# Design review: a minibinder against an N-acetyltransferase domain-containing protein

A tyrosine on one helix of this N-acetyltransferase domain-containing protein is the landmark of the binding site, where a loop and two helices of an 85-residue minibinder converge. All structures and binding changes here are computed predictions, not laboratory measurements.

Target sequence: MSVLVDDRRTGLEIGYAATDWTNPITFDDYEQAMRDWSVQTIVKNSQPIGAVYRKGDELHVSILPAWRCQWVTKGILRQLFNRKKIATQVSAGHDYMYGILERLGFKQTTGNWMVKEQNHGH

Starting binder: MSEKEKKIYEALKIAAESPYLHLIFAQQFGGGANDLKDMVKNIKEYEEIKEVFEKAIKNYEEEGDEDLAKEAKELLKKVKKILGL

A model of the two together, with the target as the first chain:
């Protein structure tokens, strides 16, 4: 069973480990950079596998390489998208993500931003 | 494209019929890629595609996503036929 857990420290550690650092920073610098973001951990079978970052409407997800084929489920996506409005940026060199996000209900707005708006009936 | 690469591309198009599998393949093979044709260059063996499907199906079954598991199994049958697996 995959769930989101309100464990900020574990989420930061996982997200730091899952990042491919070109110019590494210390974990302390990373933690400071993320200070304004809410952080949750994705846990699968008691194993931390990913991190979820939110700031306002903005959502980002980071998954450990070993788990990238094993985290995408309806349940996790429902938990991730359980908001009235969600925004995310498509990184340079990853244009394939625009089509995927469109099929998940996002629409391109300005530049590399993709926005999903939902009429939640609760 | 080579004949091998053409078959891989056709297999990727089949996987992409599911947005869930599309996302998974992008996470596995999307490094430095802008589209599905670019992803072909990141796949060396047909078995890599089969392995991603098998991991995804196992995950769906473990999580109780029966409709996704069924869809992925059907798509994998098509992919196996194309790749000769």
């Amino acid at each position: 069973m995959s769930v989101l857990v309100d464990d900020r420290r574990t989420g930061l550690e996982i997200g730091y480990a899952a990042t491919d650092w070109t110019n590494p920073i210390t974990f302390d610098d990373y933690e400071q950079a993320m200070r304004d973001w809410s952080v949750q951990t994705i846990v699968k079978n008691s194993q931390p596998i990913g991190a979820v970052y939110r700031k306002g409407d903005e959502l980002h997800v980071s998954i450990l390489p070993a788990w990238r084929c094993q985290w995408v489920t309806k349940g996790i996506l429902r938990q991730l998208f359980n908001r009235k409005k969600i925004a995310t940026q498509v990184s340079a060199g990853h244009d394939y993500m625009y089509g995927i996000l469109e099929r998940l209900g996002f629409k391109q707005t300005t530049g590399n931003w993709m926005v999903k708006e939902q009429n939640h009936g609760h | 494209m080579s004949e091998k690469e053409k078959k891989i591309y056709e297999a990727l198009k089949i996987a992409a019929e599911s947005p869930y599998l599309h996302l998974i393949f992008a996470q596995q093979f999307g490094g430095g890629a802008n589209d599905l044709k670019d992803m072909v260059k990141n796949i060396k063996e047909y078995e890599e595609i089969k392995e991603v499907f098998e991991k995804a199906i196992k995950n769906y079954e473990e999580e109780g996503d029966e409709d996704l598991a069924k869809e992925a199994k059907e798509l994998l049958k098509k992919v196996k036929k194309i790749l000769g697996l």

That tyrosine is target Tyr96. The binder's second helix runs past it and across a largely nonpolar surface formed by target Cys69, Trp71, Val72, Met97 and Ile100, with Arg103 at the edge. The binder's fourth and fifth helices bring acidic side chains to target Lys44 and Lys74. Each variant is built on and compared with the working design, the best so far, which is initially the starting binder.

## The Tyr96 surface and the Cys69 loop

Once Asn34 to Trp and Asp67 to Glu are introduced, the design becomes a much weaker binder in the prediction. Binder Asn34, in a loop, touches target Asp95 and shares a backbone hydrogen bond with Tyr96, while binder Asp67, in the fifth helix, forms a salt bridge with target Lys74. The variant cannot be placed reliably, and the effects of the bulky ring and the longer acid cannot be separated.

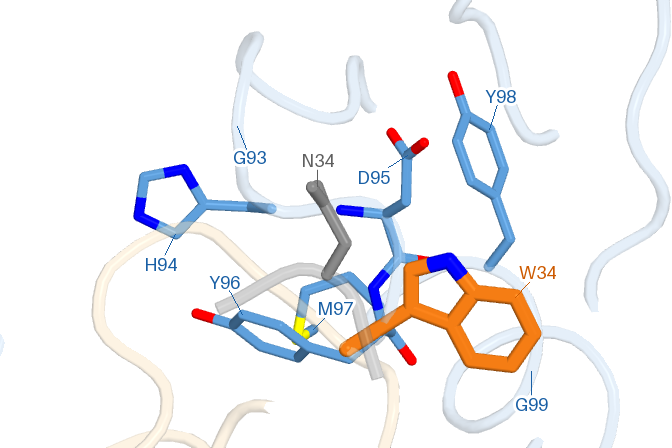
Asn34 to Trp, overlaid on the earlier pose, with the old side chain gray, the new one orange and target residues, including Asp95 and Tyr96, blue. Here and below, any dashes link polar atoms that lie close in one sampled model; the text counts only contacts that most of the models share.

Ser18 to Trp with Gly30 to Ile is expected to lower affinity for the target. Both are binder loop positions. The tryptophan, like the serine, only grazes target Arg103, whereas the isoleucine rests against Tyr96, which the glycine hardly reaches. Contacts shift along the binder's second helix, and binder Met39 loses target Tyr96, suggesting that the added bulk alters the fit.

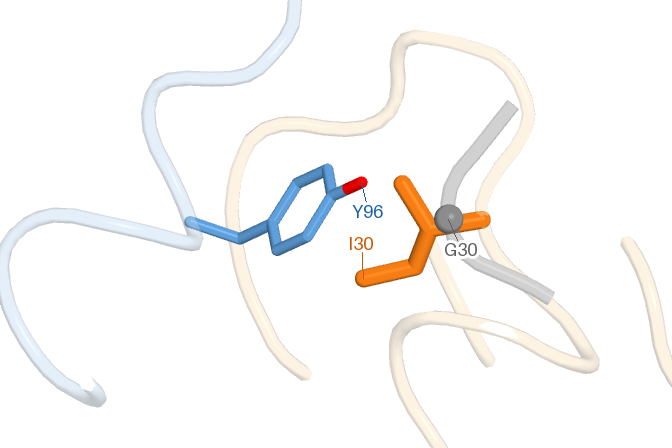
Gly30 to Ile beside target Tyr96.

For Lys55 to Glu, predicted binding is steady. In the binder's fourth helix, the lysine lies against target Cys69 and Gln70, and the glutamate keeps only Cys69. The lysine has no salt bridge to the target, which may be why reversing its charge matters little. The mutation is not kept.

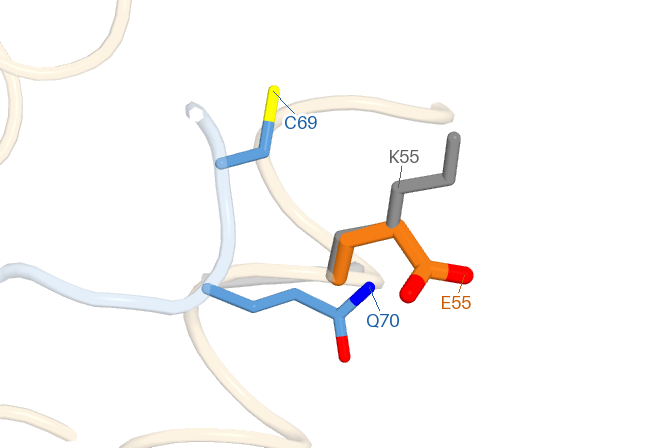
Lys55 to Glu beside target Cys69 and Gln70.

## The nonpolar center and Arg103

Pro19 to Tyr, in the binder's second helix, strongly disfavors predicted binding. The proline sits against target Arg103, and with tyrosine no dependable arrangement of the complex emerges. A large aromatic ring may be hard to accommodate at this end of the helix.

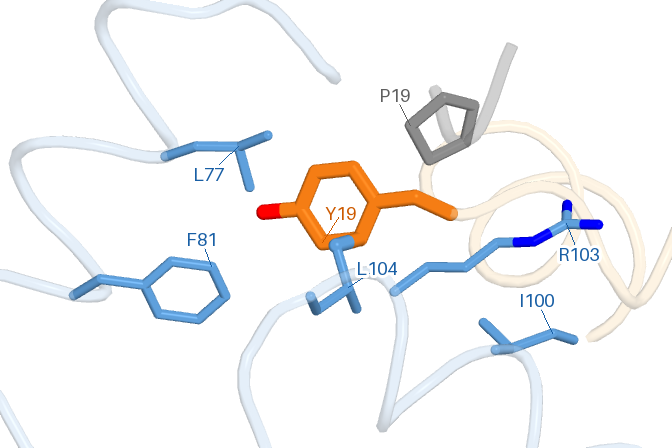
Pro19 to Tyr among target Leu77, Phe81, Ile100, Arg103 and Leu104.

As I read the prediction, Leu23 to Lys is a large loss for binding. This leucine reaches from the binder's second helix to target Val72, Met97 and Ile100. The variant's placement is uncertain, but the likely cost is burying a charge among nonpolar side chains that cannot replace its surrounding water.

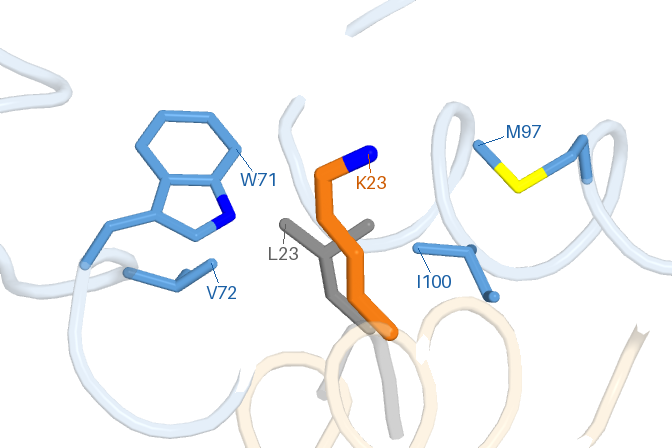
Leu23 to Lys among target Trp71, Val72, Met97 and Ile100.

## The polar rim and flanking loops

With Gly30 to Leu and Glu63 to Thr in place, modelled binding becomes weaker. Binder Glu63, in the fourth helix, hydrogen-bonds to target Met1 and Ser2 and pairs with Lys44, while threonine retains only the contact with Thr73. Nearby, binder Glu62 loses its salt bridge and Asn59 its bond to target Val72. The leucine meets target Tyr96 much as isoleucine does, so either mutation could contribute.

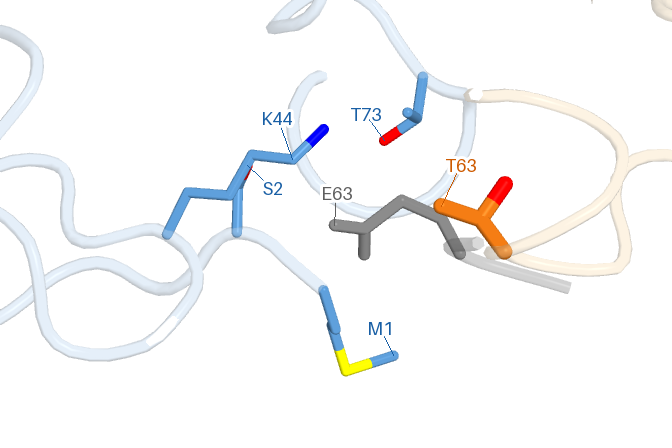
Glu63 to Thr beside target Met1, Ser2, Lys44 and Thr73.

Pro19 to Tyr with Ala33 to Ser is expected to lower affinity sharply. In the working design, binder Pro19 meets target Arg103 and binder loop residue Ala33 meets target Tyr96. The new contacts cannot be trusted. Since the tyrosine causes a large drop alone, it probably suffices to explain this one.

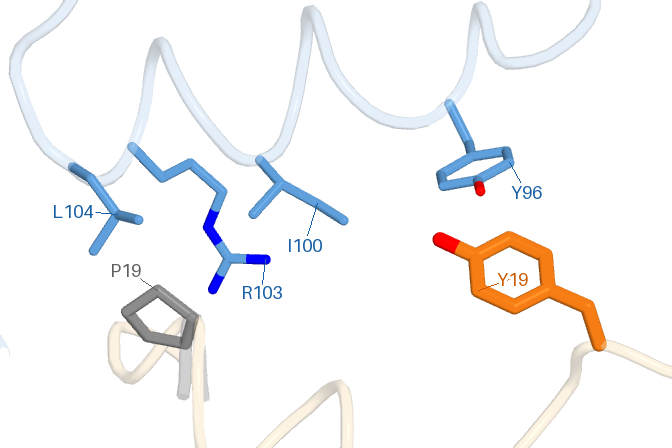
Pro19 to Tyr, overlaid on the earlier pose, near target Tyr96, Ile100, Arg103 and Leu104.

For Asp35 to Leu with Asp65 to Ala, computed binding is lower. Both lie in binder loops. The leucine makes fuller contact with target Tyr96, although binder Asn34 loses its backbone bond to that residue and Met39 its contact. The alanine gives up the aspartate's hydrogen bond to the backbone of target Lys74, a plausible cost that this pair does not isolate.

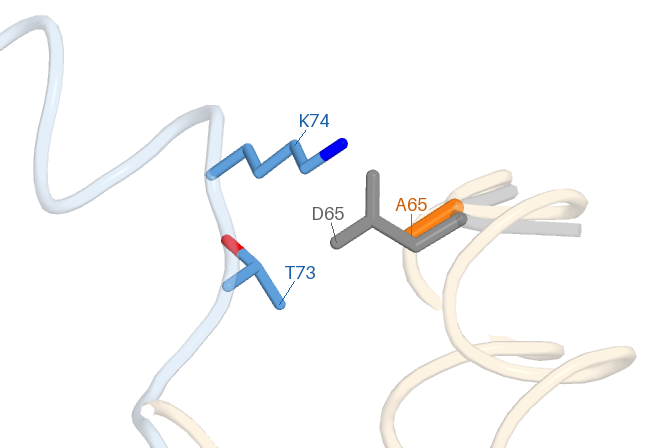
Asp65 to Ala beside target Thr73 and Lys74.

Ser18 to Arg with Glu63 to Lys strongly disfavors binding in the model. No reliable complex is available to inspect, but the original contacts suggest charge repulsion. The lysine replaces the acidic partner of target Lys44, and the arginine occupies a position close to target Arg103.

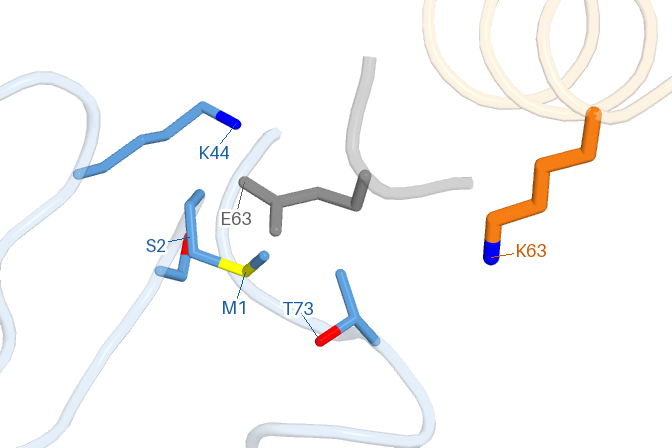
Glu63 to Lys, overlaid on the earlier pose, near target Met1, Ser2, Lys44 and Thr73.

## The target segment from Arg68 to Lys74

As I read the prediction, Ile24 to Thr is a large gain for binding. In the binder's second helix, isoleucine touches target Cys69 and Val72, while threonine touches only Cys69. A smaller, more polar side chain may sit more comfortably against this loop, but the contacts do not explain so large a change. This variant becomes the working design.

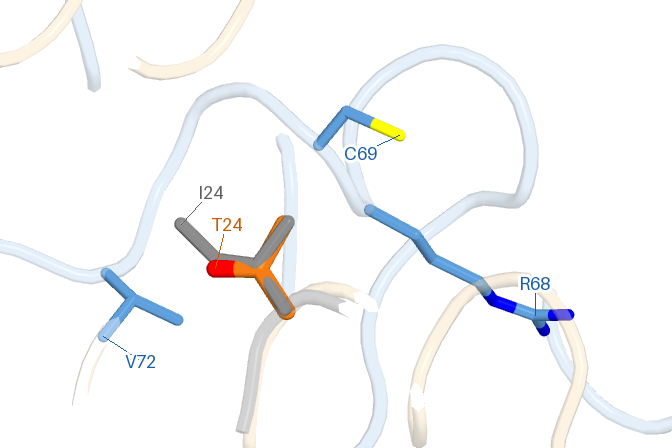
Ile24 to Thr beside target Arg68, Cys69 and Val72.

Once Gln27 to Arg and Asp65 to Arg are introduced, predicted binding becomes much weaker. Binder Gln27, in the second helix, lies against target Arg68 and hydrogen-bonds to Trp71, and binder Asp65 holds the backbone of target Lys74. Each arginine would thus face a positive residue, though repulsion is only an inference because the variant has no well-defined placement.

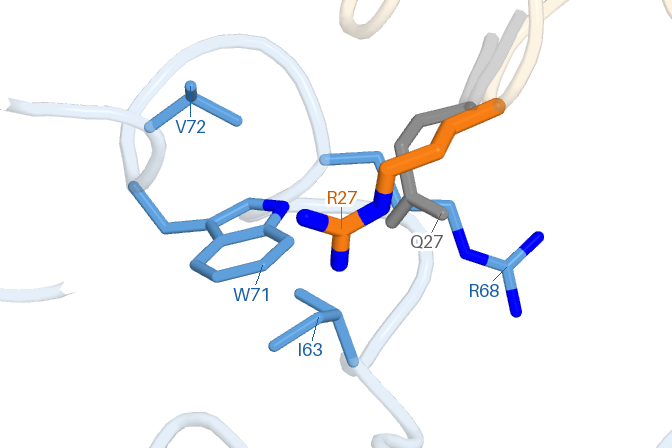
Gln27 to Arg, overlaid on the earlier pose, near target Ile63, Arg68, Trp71 and Val72.

Glu45 to Ser with Tyr60 to Trp is expected to raise affinity. Binder loop position 45 makes no lasting target contact in either form. In the fourth helix, Tyr60 only brushes target Val72, whereas tryptophan, whose ring carries an NH donor, hydrogen-bonds to its backbone. Binder Glu63 also gains contact with target Ser2. The new bond is a plausible cause, though untested alone, and both mutations are carried forward.

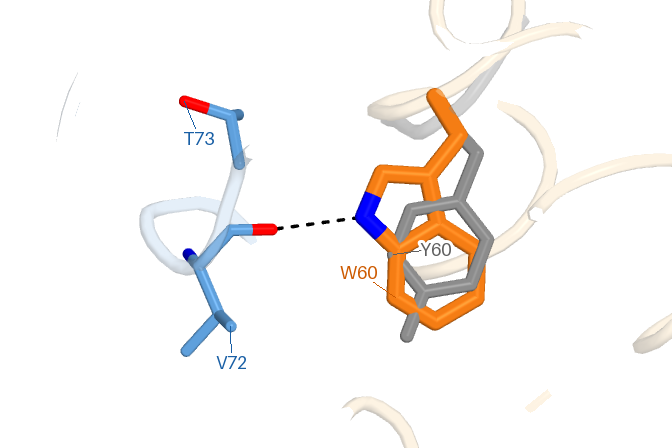
Tyr60 to Trp beside target Val72 and Thr73.

For Gln27 to Met with Leu68 to Trp, predicted binding is higher. Methionine gives up the hydrogen bond to target Trp71 but stays against Trp71 and Arg68 and also reaches Ile63. In the binder's fifth helix, tryptophan covers target Thr73 as well as the leucine's partner, Lys74. Binder Tyr20 meanwhile trades target Lys74 for Leu104. Broader packing at either position could explain the gain, and both mutations join the working design.

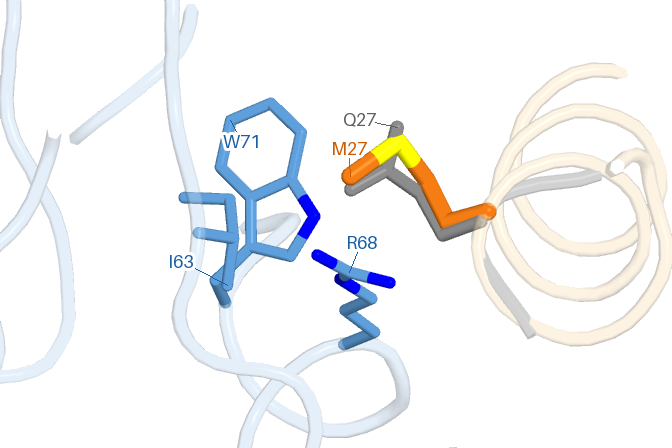
Gln27 to Met among target Ile63, Arg68 and Trp71.

## The Ile100 patch and the Lys44 edge

Leu23 to Phe with Asp35 to Arg strongly disfavors modelled binding. Phenylalanine adds target Trp71 and Met97 to the leucine's current partners, Val72 and Ile100, while the arginine stays at the fringe of Tyr96. However, hydrogen bonds from binder His22 to target Arg103 and from binder Asn34 to target Tyr96 disappear. The larger ring may wedge the helix out of position, although the arginine could share responsibility.

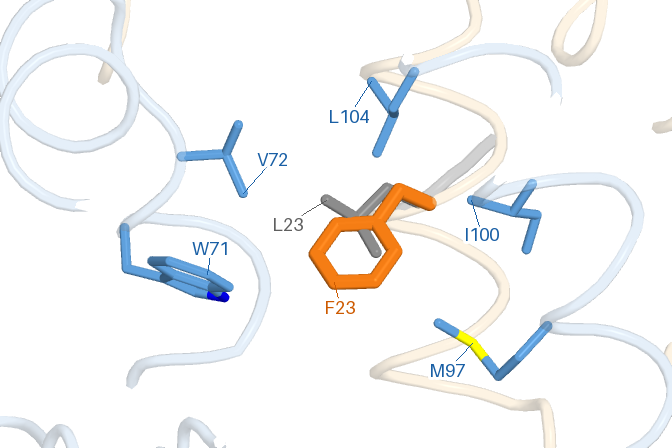
Leu23 to Phe among target Trp71, Val72, Met97, Ile100 and Leu104.

The way I see it, Asn59 to Phe with Asp65 to Arg is a large predicted loss. Binder Asn59, in the fourth helix, hydrogen-bonds to target Lys44 and the Val72 backbone, which a phenyl ring cannot do. Arginine again replaces the acid beside target Lys74. Lost polar contacts are a likely cause, but the variant's geometry is too uncertain to confirm it.

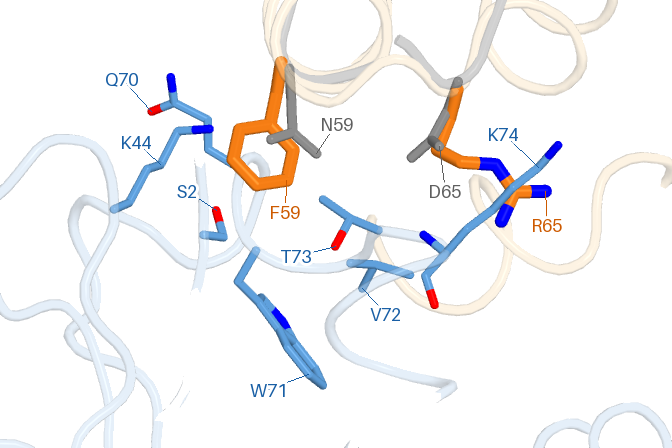
Asn59 to Phe and Asp65 to Arg, overlaid on the earlier pose, near target Lys44, Gln70, Val72 and Lys74.

Once Glu62 to Ala is introduced, the binder is predicted to be neither tighter nor weaker. This fourth-helix position loses its salt bridge to target Lys44. Binder Asn59 and Glu63 still engage that lysine, which may make the bridge dispensable. The working design keeps Glu62.

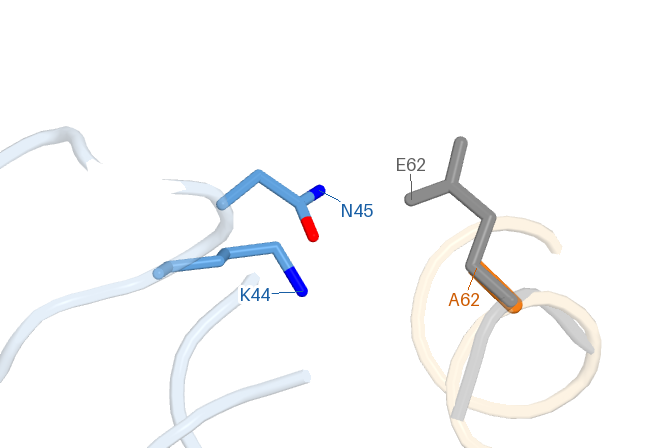
Glu62 to Ala beside target Lys44 and Asn45.

## Along the second helix toward Tyr96

Pro19 to Gln with Met27 to Tyr is expected to leave affinity intact. Glutamine preserves the contact with target Arg103, suggesting that proline itself is not essential. Tyrosine keeps the methionine's contacts with target Ile63, Arg68 and Trp71 and adds a hydrogen bond to the Val61 backbone. The two effects could offset each other, and neither mutation is retained.

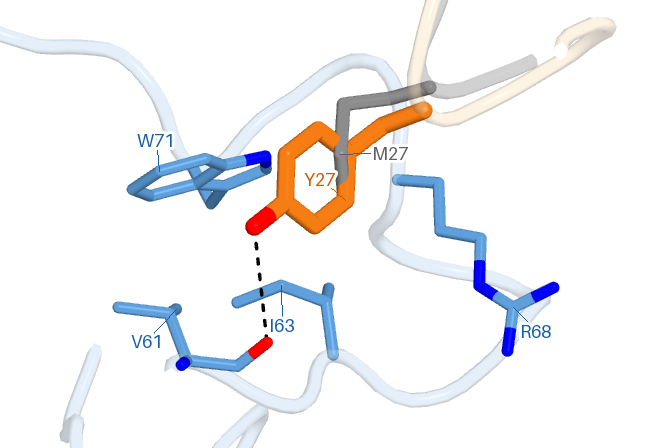
Met27 to Tyr among target Val61, Ile63, Arg68 and Trp71.

For Ala33 to Met, computed binding is about the same. The alanine only skims target residues Gly93 to Tyr96, while methionine settles against Asp95. Binder Asp35 gains contact with target Tyr96 as binder Met39 loses it, and binder Asn34 loses its hold on target Asp95 and Tyr96. This loop seems able to exchange contacts at little cost. Ala33 stays.

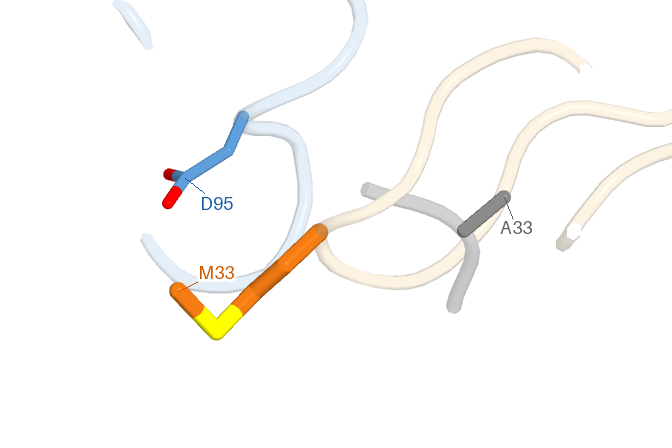
Ala33 to Met beside target Asp95, with the old binder overlaid on the new pose.

Ala26 to Arg with Asp35 to Asn disfavors predicted binding. In the binder's second helix, alanine touches only target Tyr96, while arginine also reaches Met97 and Ile100 and hydrogen-bonds to His94. The asparagine, like the aspartate, hardly meets the target. The added contacts do not explain the decline, though placing a charge against nonpolar residues may outweigh them. The pair is not kept.

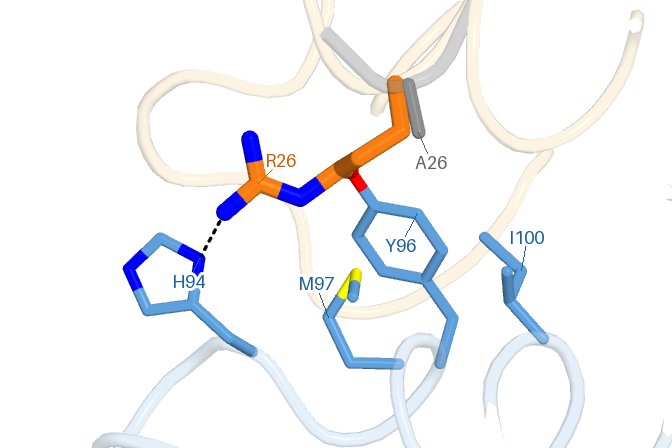
Ala26 to Arg among target His94, Tyr96, Met97 and Ile100.

## The whole interface

The best design overall carries Ile24 to Thr, Gln27 to Met, Glu45 to Ser, Tyr60 to Trp and Leu68 to Trp. Its interface is modelled with confidence, and its predicted binding is far better than the starting binder's.

Final binder: MSEKEKKIYEALKIAAESPYLHLTFAMQFGGGANDLKDMVKNIKSYEEIKEVFEKAIKNWEEEGDEDWAKEAKELLKKVKKILGL

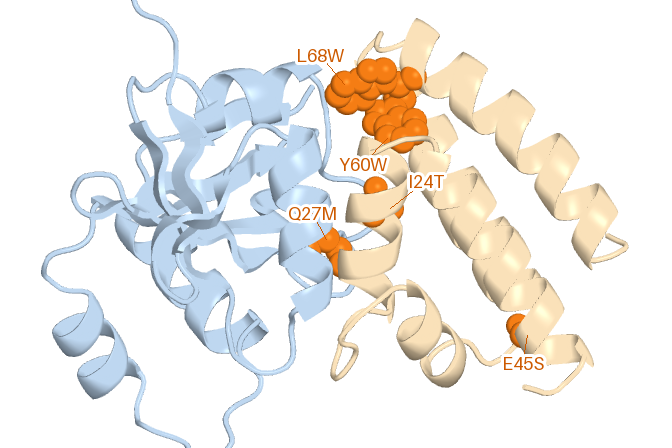
The final complex, with the target pale blue, the binder pale orange and the side chains that differ from the start as orange spheres.

At the center, the predictions favor modest side chains on the binder's second helix: leucine at 23 against target Val72 and Ile100, threonine at 24 against Cys69, and probably alanine at 26 against Tyr96. The threonine is the only gain traced to a single mutation. Paired mutations support larger residues elsewhere, with methionine or perhaps tyrosine at binder position 27 beside target Trp71, and tryptophans at 60 and 68 along target Val72 to Lys74.

On the polar rim, the predictions favor keeping binder Asn59, Glu63 and Asp65, all of which hydrogen-bond to the target backbone, although each is changed only alongside another mutation. Binder positions 33, 55 and 62 tolerate the substitutions tried. The clearest things to avoid in the binder are lysine at 23 and tyrosine at 19. With less certainty, the predictions also argue against phenylalanine at 23, bulk at 30 or 34, and positive charges facing target Lys44, Arg68 or Lys74.